# Side-chain edits in a minibinder against a DinB-like domain-containing protein

The target is a DinB-like domain-containing protein.

Target sequence: MERAQLVKHLMGGEAFMPIDKVLKEVSFDKIGERLHGLPYSFYEVFYHITYTQKDILDYITLDDYKTPKWPEGYWDKKRSPKTKEEWEELKSNFFKERQDLAAYILNENNDLNKPVKNSEDHTLLRELLLVVEHNAYHTGQLILLLRLLGDH

Starting minibinder: GITREDLVEALELIKEMAELFDFLKNEEGKVSKRDLRMAISDEFPHELEEFLSLVVDEIESSGFSNNLTADEFEEIMEAAYEKLQELANQ

Predicted starting complex, target first:
Amino acid sequence: MERAQLVKHLMGGEAFMPIDKVLKEVSFDKIGERLHGLPYSFYEVFYHITYTQKDILDYITLDDYKTPKWPEGYWDKKRSPKTKEEWEELKSNFFKERQDLAAYILNENNDLNKPVKNSEDHTLLRELLLVVEHNAYHTGQLILLLRLLGDH
Amino acid sequence: GITREDLVEALELIKEMAELFDFLKNEEGKVSKRDLRMAISDEFPHELEEFLSLVVDEIESSGFSNNLTADEFEEIMEAAYEKLQELANQ
């Protein structure tokens, strides 16, 4: 029950608009716009969400976890993908990696109250809540960007 | 290249990062290297990236334990600033 509830919150949509719907609403031709002096576009925020989710998943699951190089990865250098195919691939990676994280949560052999491999202090539960919080935090930014773009 | 304006901006970022540390610190007054790296990334998108890269590199390469004190983080930021100054003089 606890694990199933964590997965529901990871997917979103319990009481607030899930990122899945936000991604369906945005127009490809608008995702690279940085509006009103903001330091990022819709694409850049979503890239950041995806990268951070993967970084946390790797931190939890990999024996040979390596700290990502900065600024490479956390914020893409591009304001938008080069092609629509790159955009679709980024979305596909996000959903696949979210599903991988969900599968890890549902595996009862993974102790929620134990520190993850790569930490002395951070429990699996703490890391999972961090992903949930970070995704929700930035989905709010994506919704605001959609409204500014006229797509919401 | 690195300008005098970049050096001034870096000093302002040091102040902001010290405030970020103070907000994030746990009951022991510490923040993990990993949490600092993530928080810096999330808080300062596209801001003076060369300097912040030096700070993150210094966090990761420092001989300090994984959970940093405020004084240890200050030493890290000072070391990164010195490296930025060296680049400005090239």
């Amino acid at each position: 029950m606890e694990r199933a509830q964590l997965v529901k919150h990871l997917m979103g949509g319990e009481a607030f608009m899930p990122i899945d719907k936000v991604l369906k609403e945005v127009s490809f031709d608008k995702i690279g716009e940085r509006l009103h002096g903001l330091p990022y576009s819709f694409y850049e925020v979503f890239y950041h969400i995806t990268y951070t989710q993967k970084d946390i998943l790797d931190y939890i699951t990999l024996d040979d976890y390596k700290t990502p190089k900065w600024p490479e990865g956390y914020w893409d250098k591009k304001r938008s993908p080069k092609t629509k195919e790159e955009w679709e691939e980024l979305k596909s990676n996000f959903f696949k990696e979210r599903q991988d994280l969900a599968a890890y949560i549902l595996n009862e052999n993974n102790d929620l109250n134990k520190p993850v491999k790569n930490s002395e202090d951070h429990t699996l539960l703490r890391e999972l809540l961090l992903v949930v919080e970070h995704n929700a935090y930035h989905t709010g930014q994506l919704i605001l960007l959609l409204r500014l773009l006229g797509d919401h | 290249g690195i300008t005098r304006e970049d050096l001034v901006e870096a000093l302002e970022l040091i102040k902001e990062m010290a405030e970020l540390f103070d907000f994030l610190k746990n009951e022991e007054g510490k923040v993990s290297k990993r949490d600092l790296r993530m928080a810096i990334s999330d808080e300062f998108p596209h801001e003076l990236e060369e300097f912040l890269s030096l700070v993150v590199d210094e966090i990761e390469s420092s001989g300090f334990s994984n959970n940093l004190t405020a004084d240890e983080f200050e030493e890290i930021m000072e070391a990164a600033y010195e490296k930025l100054q060296e680049l400005a003089n090239q």

All structures and outcomes here come from prediction, and none has been measured.

1. N67H edits a binder loop residue that hydrogen-bonds to target Asp121. The edit is predicted to be harmless, with no gain, so the starting design remains the running best. Histidine makes the same bond, which probably explains the tie.

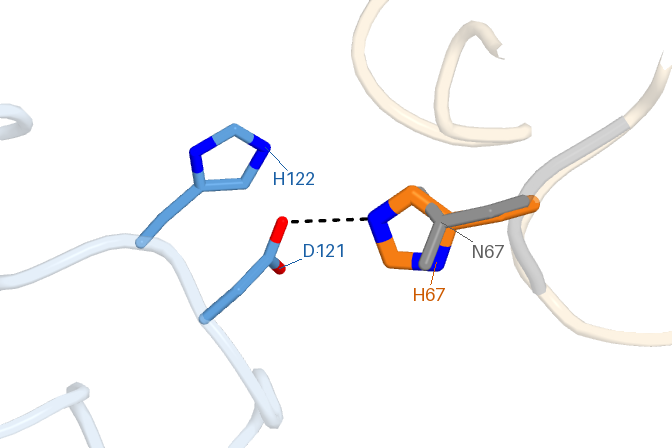
N67H beside target Asp121 and His122, with the old side chain in gray, the new one in orange and target residues in blue. Dashes in these pictures mark polar contacts in a single prediction; the text goes by what most predictions agree on, which may be fewer bonds.

2. P45L/H46L/L52N changes binder Pro45, which rests on target Tyr40 and Trp75, His46, which hydrogen-bonds to target Glu44, and Leu52, which lies against target Trp70. The variant ranks lower and is dropped. Leu45 keeps only Trp75, Leu46 cannot make the bond, and Asn52 still touches Trp70. The lost loop contacts may be responsible, but the three effects cannot be separated.

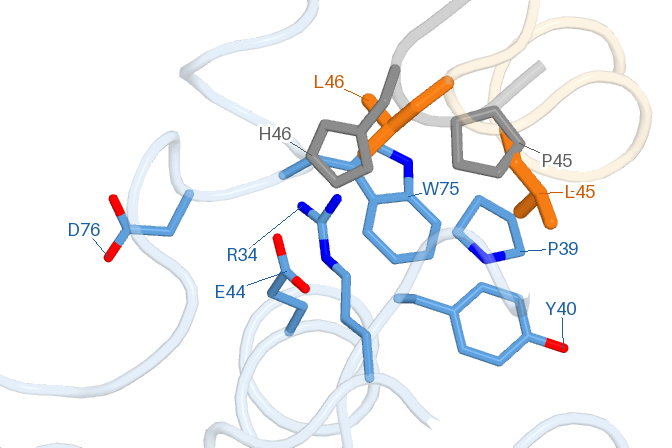
P45L and H46L with target Pro39, Tyr40, Glu44 and Trp75.

3. D35R reverses the charge of a binder helix 2 residue that forms a salt bridge with target Arg126 and a hydrogen bond with target His122. The edit is computed to be unfavorable, and Asp35 stays. Both interactions vanish, and the new arginine sits near Arg126. Trading attraction for repulsion likely outweighs the bonds that binder Arg34 gains to target Asp55 and Tyr65.

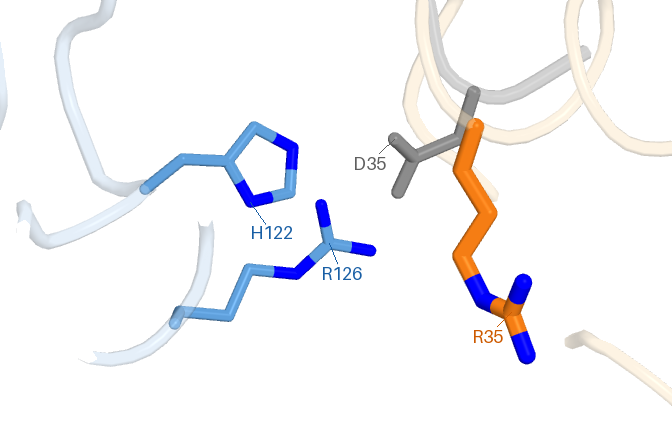
D35R with target His122 and Arg126.

4. L52M puts a more flexible hydrophobic side chain where binder helix 3 meets target Trp70. The variant ranks about level with the running best and is not kept. Methionine covers the same ring, apparently about as well, and a lost contact between binder Glu49 and target Pro71 has no evident cost.

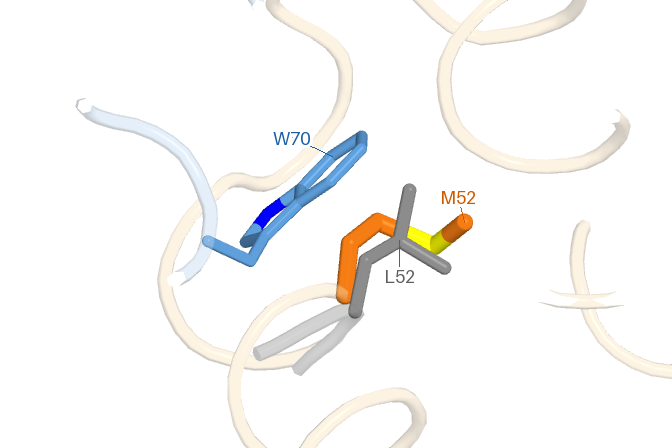
L52M with target Trp70.

5. L52R replaces that same leucine on target Trp70 with a charged residue. The result is a predicted loss, so Leu52 stays. Arginine still lies against Trp70 and even adds a backbone hydrogen bond. Binder Glu49 leaves target Pro71, but that was tolerated with methionine, so the contacts do not explain the loss. Partly burying a charge is one possible cost.

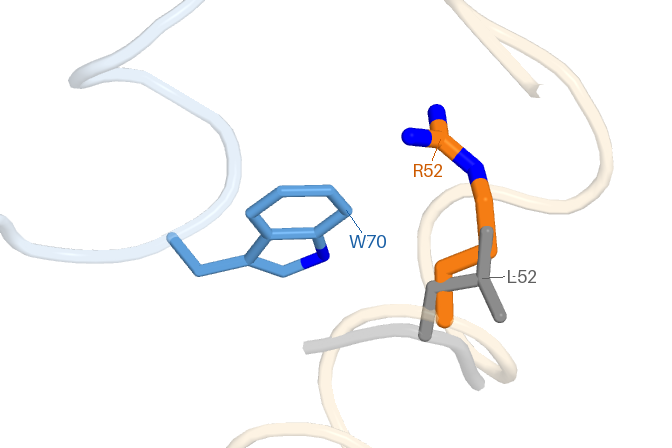
L52R with target Trp70.

6. R34H/S53T/E82A spans three binder helices. Arg34 touches target Tyr59 and pairs with target Glu127, while lying near the positive target Arg126. Binder Ser53 hydrogen-bonds to the backbone of target Trp70, and binder Glu82 has no lasting target contact. The variant ranks higher and becomes the running best, with all three edits carried forward. His34 hydrogen-bonds to target Asp55 and nestles against target Ile56, Tyr59 and Tyr65. Thr53 only grazes the target, Ala82 makes no lasting contact, and binder Ser41 gains a hydrogen bond to target Trp75. A better fit and less repulsion at position 34 are a plausible explanation, although no variant isolates that edit.

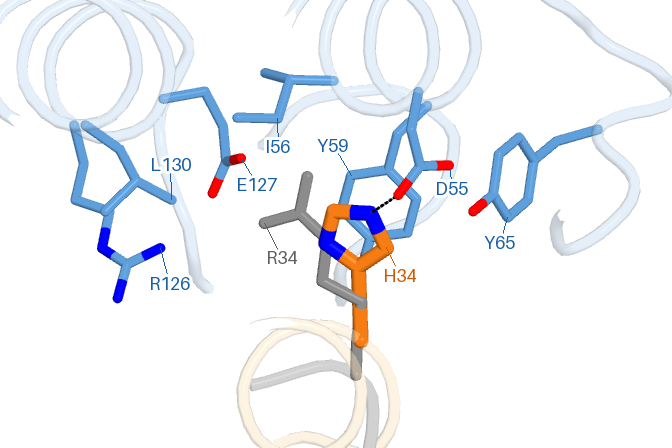
R34H with target Asp55, Ile56, Tyr59, Tyr65, Arg126 and Glu127.

7. S41M/H46L/L52I alters binder Ser41, which sits against target Trp70 and Tyr74 and bonds to target Trp75. It also replaces binder His46, bonded to target Glu44 and the backbone of target Pro39, and binder Leu52, on Trp70. The predicted loss is large, and the edits are discarded. Met41 touches target Tyr51 and Trp70 but gives up Tyr74 and Trp75, Leu46 makes neither bond, and Ile52 has no lasting contact. Binder Ile40 and Val56 also leave Trp70. The bulkier methionine may push the surfaces apart, though any of the edits could contribute.

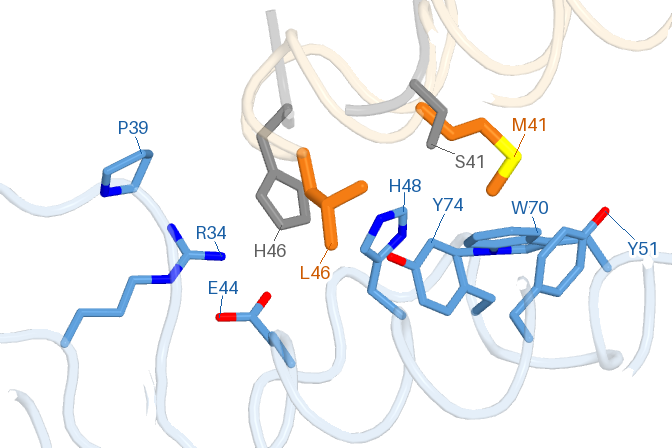
S41M and H46L with target Pro39, Glu44, Tyr51, Trp70 and Tyr74.

8. M38L/S41N/E60K changes Ser41 again, along with binder Met38, which contacts target Ile56 and Leu130, and binder Glu60, which touches target Thr67. This combination is predicted to be harmful and is set aside. Leu38 trades Leu130 for target Tyr74, and Lys60 hardly reaches Thr67. Asn41 bonds to target His48 and keeps the backbone bond to target Trp75, but loses serine's other bond to it. Shorter reach at 38 or extra bulk at 41 could be the cause.

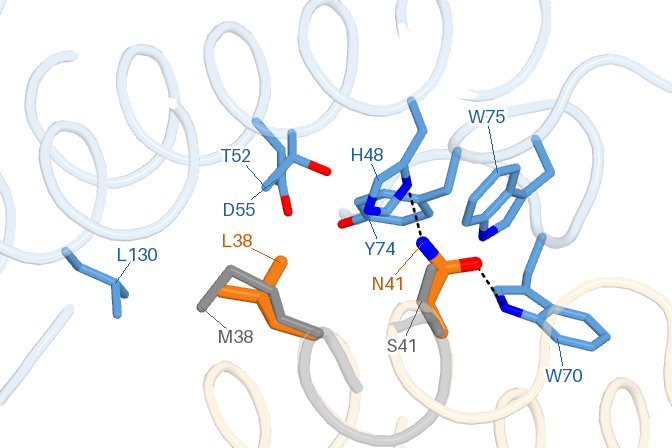
M38L and S41N with target His48, Trp70, Tyr74, Trp75 and Leu130.

9. S41N/E49N/L52M combines the same serine replacement with edits to binder Glu49, which only brushes target Trp70 and Pro71, and binder Leu52, on Trp70. It ranks far lower than the running best. Asn41 again bonds to target His48, but neither Asn49 nor Met52 holds a contact, and binder Met38 shifts from target Leu130 to Thr52. L52M alone was harmless in the starting design, so suspicion falls on the asparagines or on the combination.

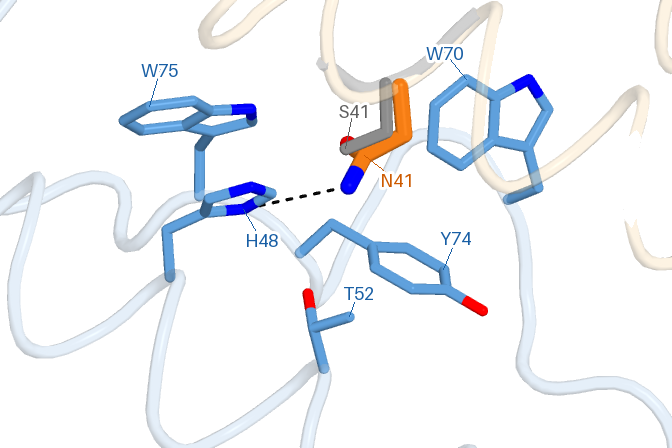
S41N with target His48, Thr52, Trp70, Tyr74 and Trp75.

10. S41F changes only the binder serine that lies among target Trp70, Tyr74 and Trp75. It is computed to be strongly unfavorable and is not kept. Phenylalanine retains the packing and the backbone bond, but the other Trp75 bond goes. Binder Ile40 also loses Trp70, and binder His46 loses its bond to target Glu44. This suggests that a large side chain fits here only by disturbing its neighbors.

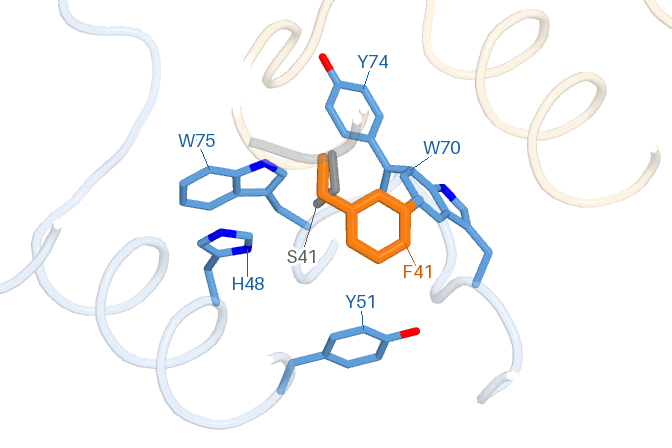
S41F with target His48, Tyr51, Trp70, Tyr74 and Trp75.

11. V56I adds one carbon to a binder helix 3 residue resting on target Trp70. The predicted effect is neutral, and Val56 stays. Isoleucine touches the same tryptophan, while binder Ile40 loses it and binder Glu60 gains a hydrogen bond to target Thr67. These small shifts may offset each other.

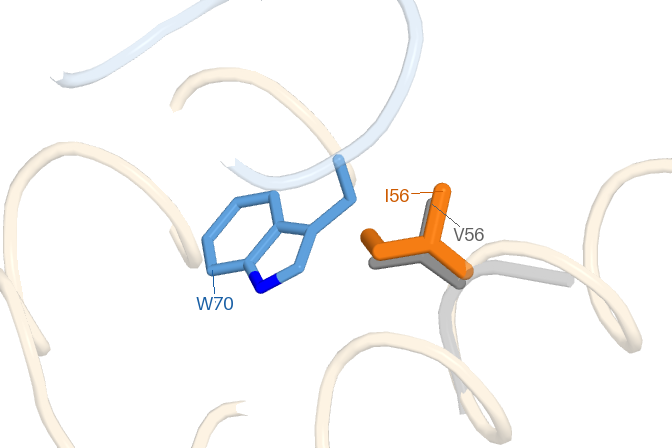
V56I with target Trp70.

12. S41A removes the hydroxyl from binder Ser41, which contacts target Trp70 and Tyr74 and hydrogen-bonds to target Trp75. The edit is predicted to be helpful and joins the running best. Alanine keeps the packing and the backbone bond, gives up the other Trp75 bond, and binder Pro45 gains contact with target Pro39. Since every variant with a larger residue here ranks lower, this aromatic niche seems to suit a small nonpolar side chain. The hydroxyl's bond may not have repaid the cost of shedding its water.

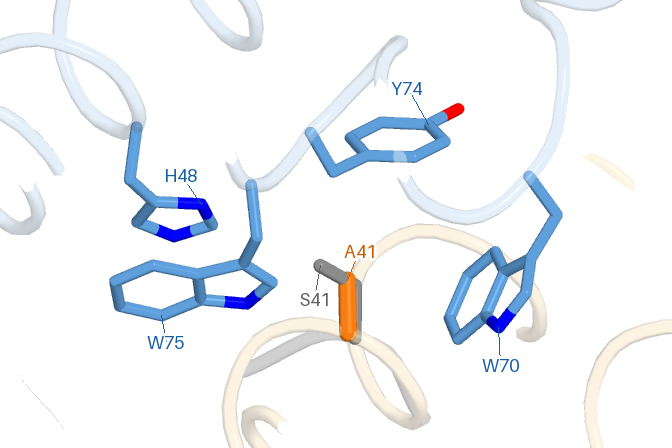
S41A with target His48, Trp70, Tyr74 and Trp75.

13. M38N puts a shorter, polar residue in place of the binder methionine that reaches target Ile56 and Leu130. The variant ranks lower, so Met38 stays. Asparagine loses both contacts and only skims target Thr52, Asp55 and Tyr74. This patch probably needs both length and hydrophobicity, which also fits leucine's failure to hold Leu130 in variant 8.

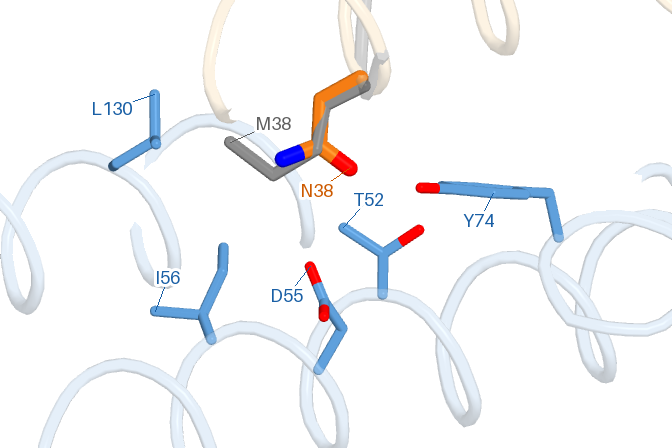
M38N with target Thr52, Asp55, Ile56, Tyr74 and Leu130.

14. D35Y replaces the binder aspartate that pairs with target Arg126 and now also lies near the negative target Glu127. A large predicted loss follows, and the edit is dropped. Tyrosine makes only glancing contact with target His122, Arg126 and Leu130. It likely sacrifices the salt bridge for bulk that finds no useful packing, and a new bridge from binder Arg37 to target Asp55 does not make up for it.

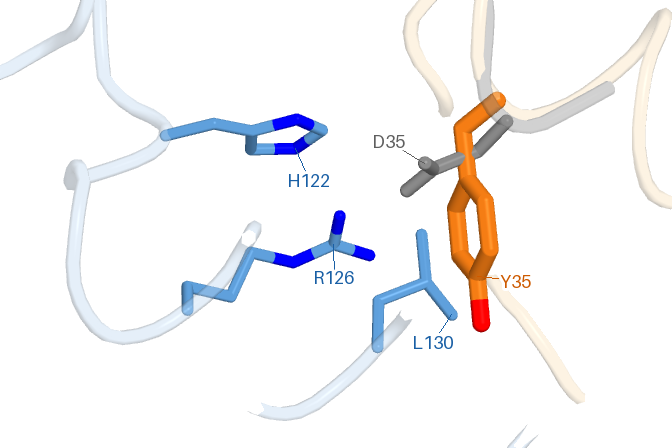
D35Y with target His122, Arg126 and Leu130.

15. D35N swaps that same partner of target Arg126 for a neutral residue of similar shape. The edit is predicted to be harmful, leaving the running best unchanged. Asparagine still hydrogen-bonds to Arg126 and avoids the repulsion from target Glu127, but cannot form a salt bridge. Together with the arginine and tyrosine results, this suggests that the negative charge itself matters.

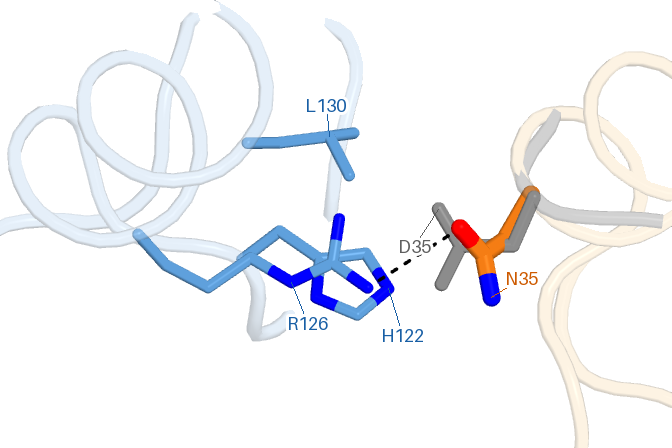
D35N with target His122, Arg126 and Leu130.

The overall best is variant 12, which carries R34H/S41A/S53T/E82A. It ranks far higher than the starting design, and its interface is predicted with confidence.

Final minibinder: GITREDLVEALELIKEMAELFDFLKNEEGKVSKHDLRMAIADEFPHELEEFLTLVVDEIESSGFSNNLTADEFEEIMEAAYAKLQELANQ

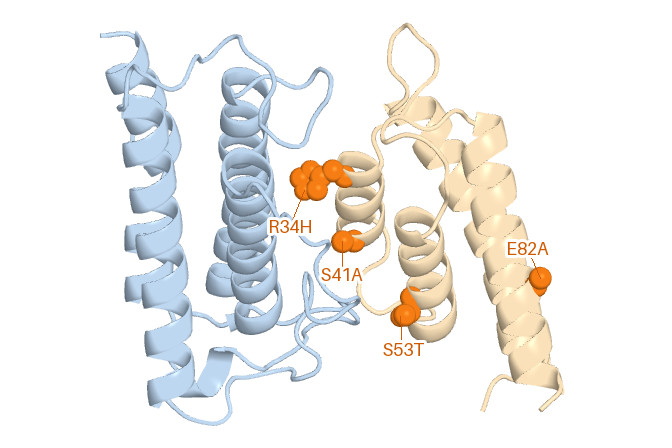
The final complex, with the target in pale blue, the binder in pale orange and side chains that differ from the start as orange spheres.

The predictions favor an interface built around binder helix 2. Single edits support aspartate at 35 to pair with target Arg126, a long hydrophobic residue at 38 for target Ile56 and Leu130, and alanine at 41 against target Trp70 and Tyr74. Histidine at 34, facing target Asp55 and Tyr59, is supported only as part of a combined edit. Binder Asp42 bonds to target His48, His134 and His138, and binder Arg37 to target Tyr65, but neither is tested by an edit.

Beyond that helix, the models favor keeping binder Pro45 on target Pro39, Tyr40 and Trp75, and binder His46 bonded to target Glu44, though the evidence comes from combined edits. Hydrophobic residues at binder 52 and 56 cover target Trp70 and tolerate methionine and isoleucine, respectively, as single edits. The changes to avoid, by these predictions, are removing the negative charge at 35, putting a short polar residue at 38, adding bulk at 41 and placing arginine at 52.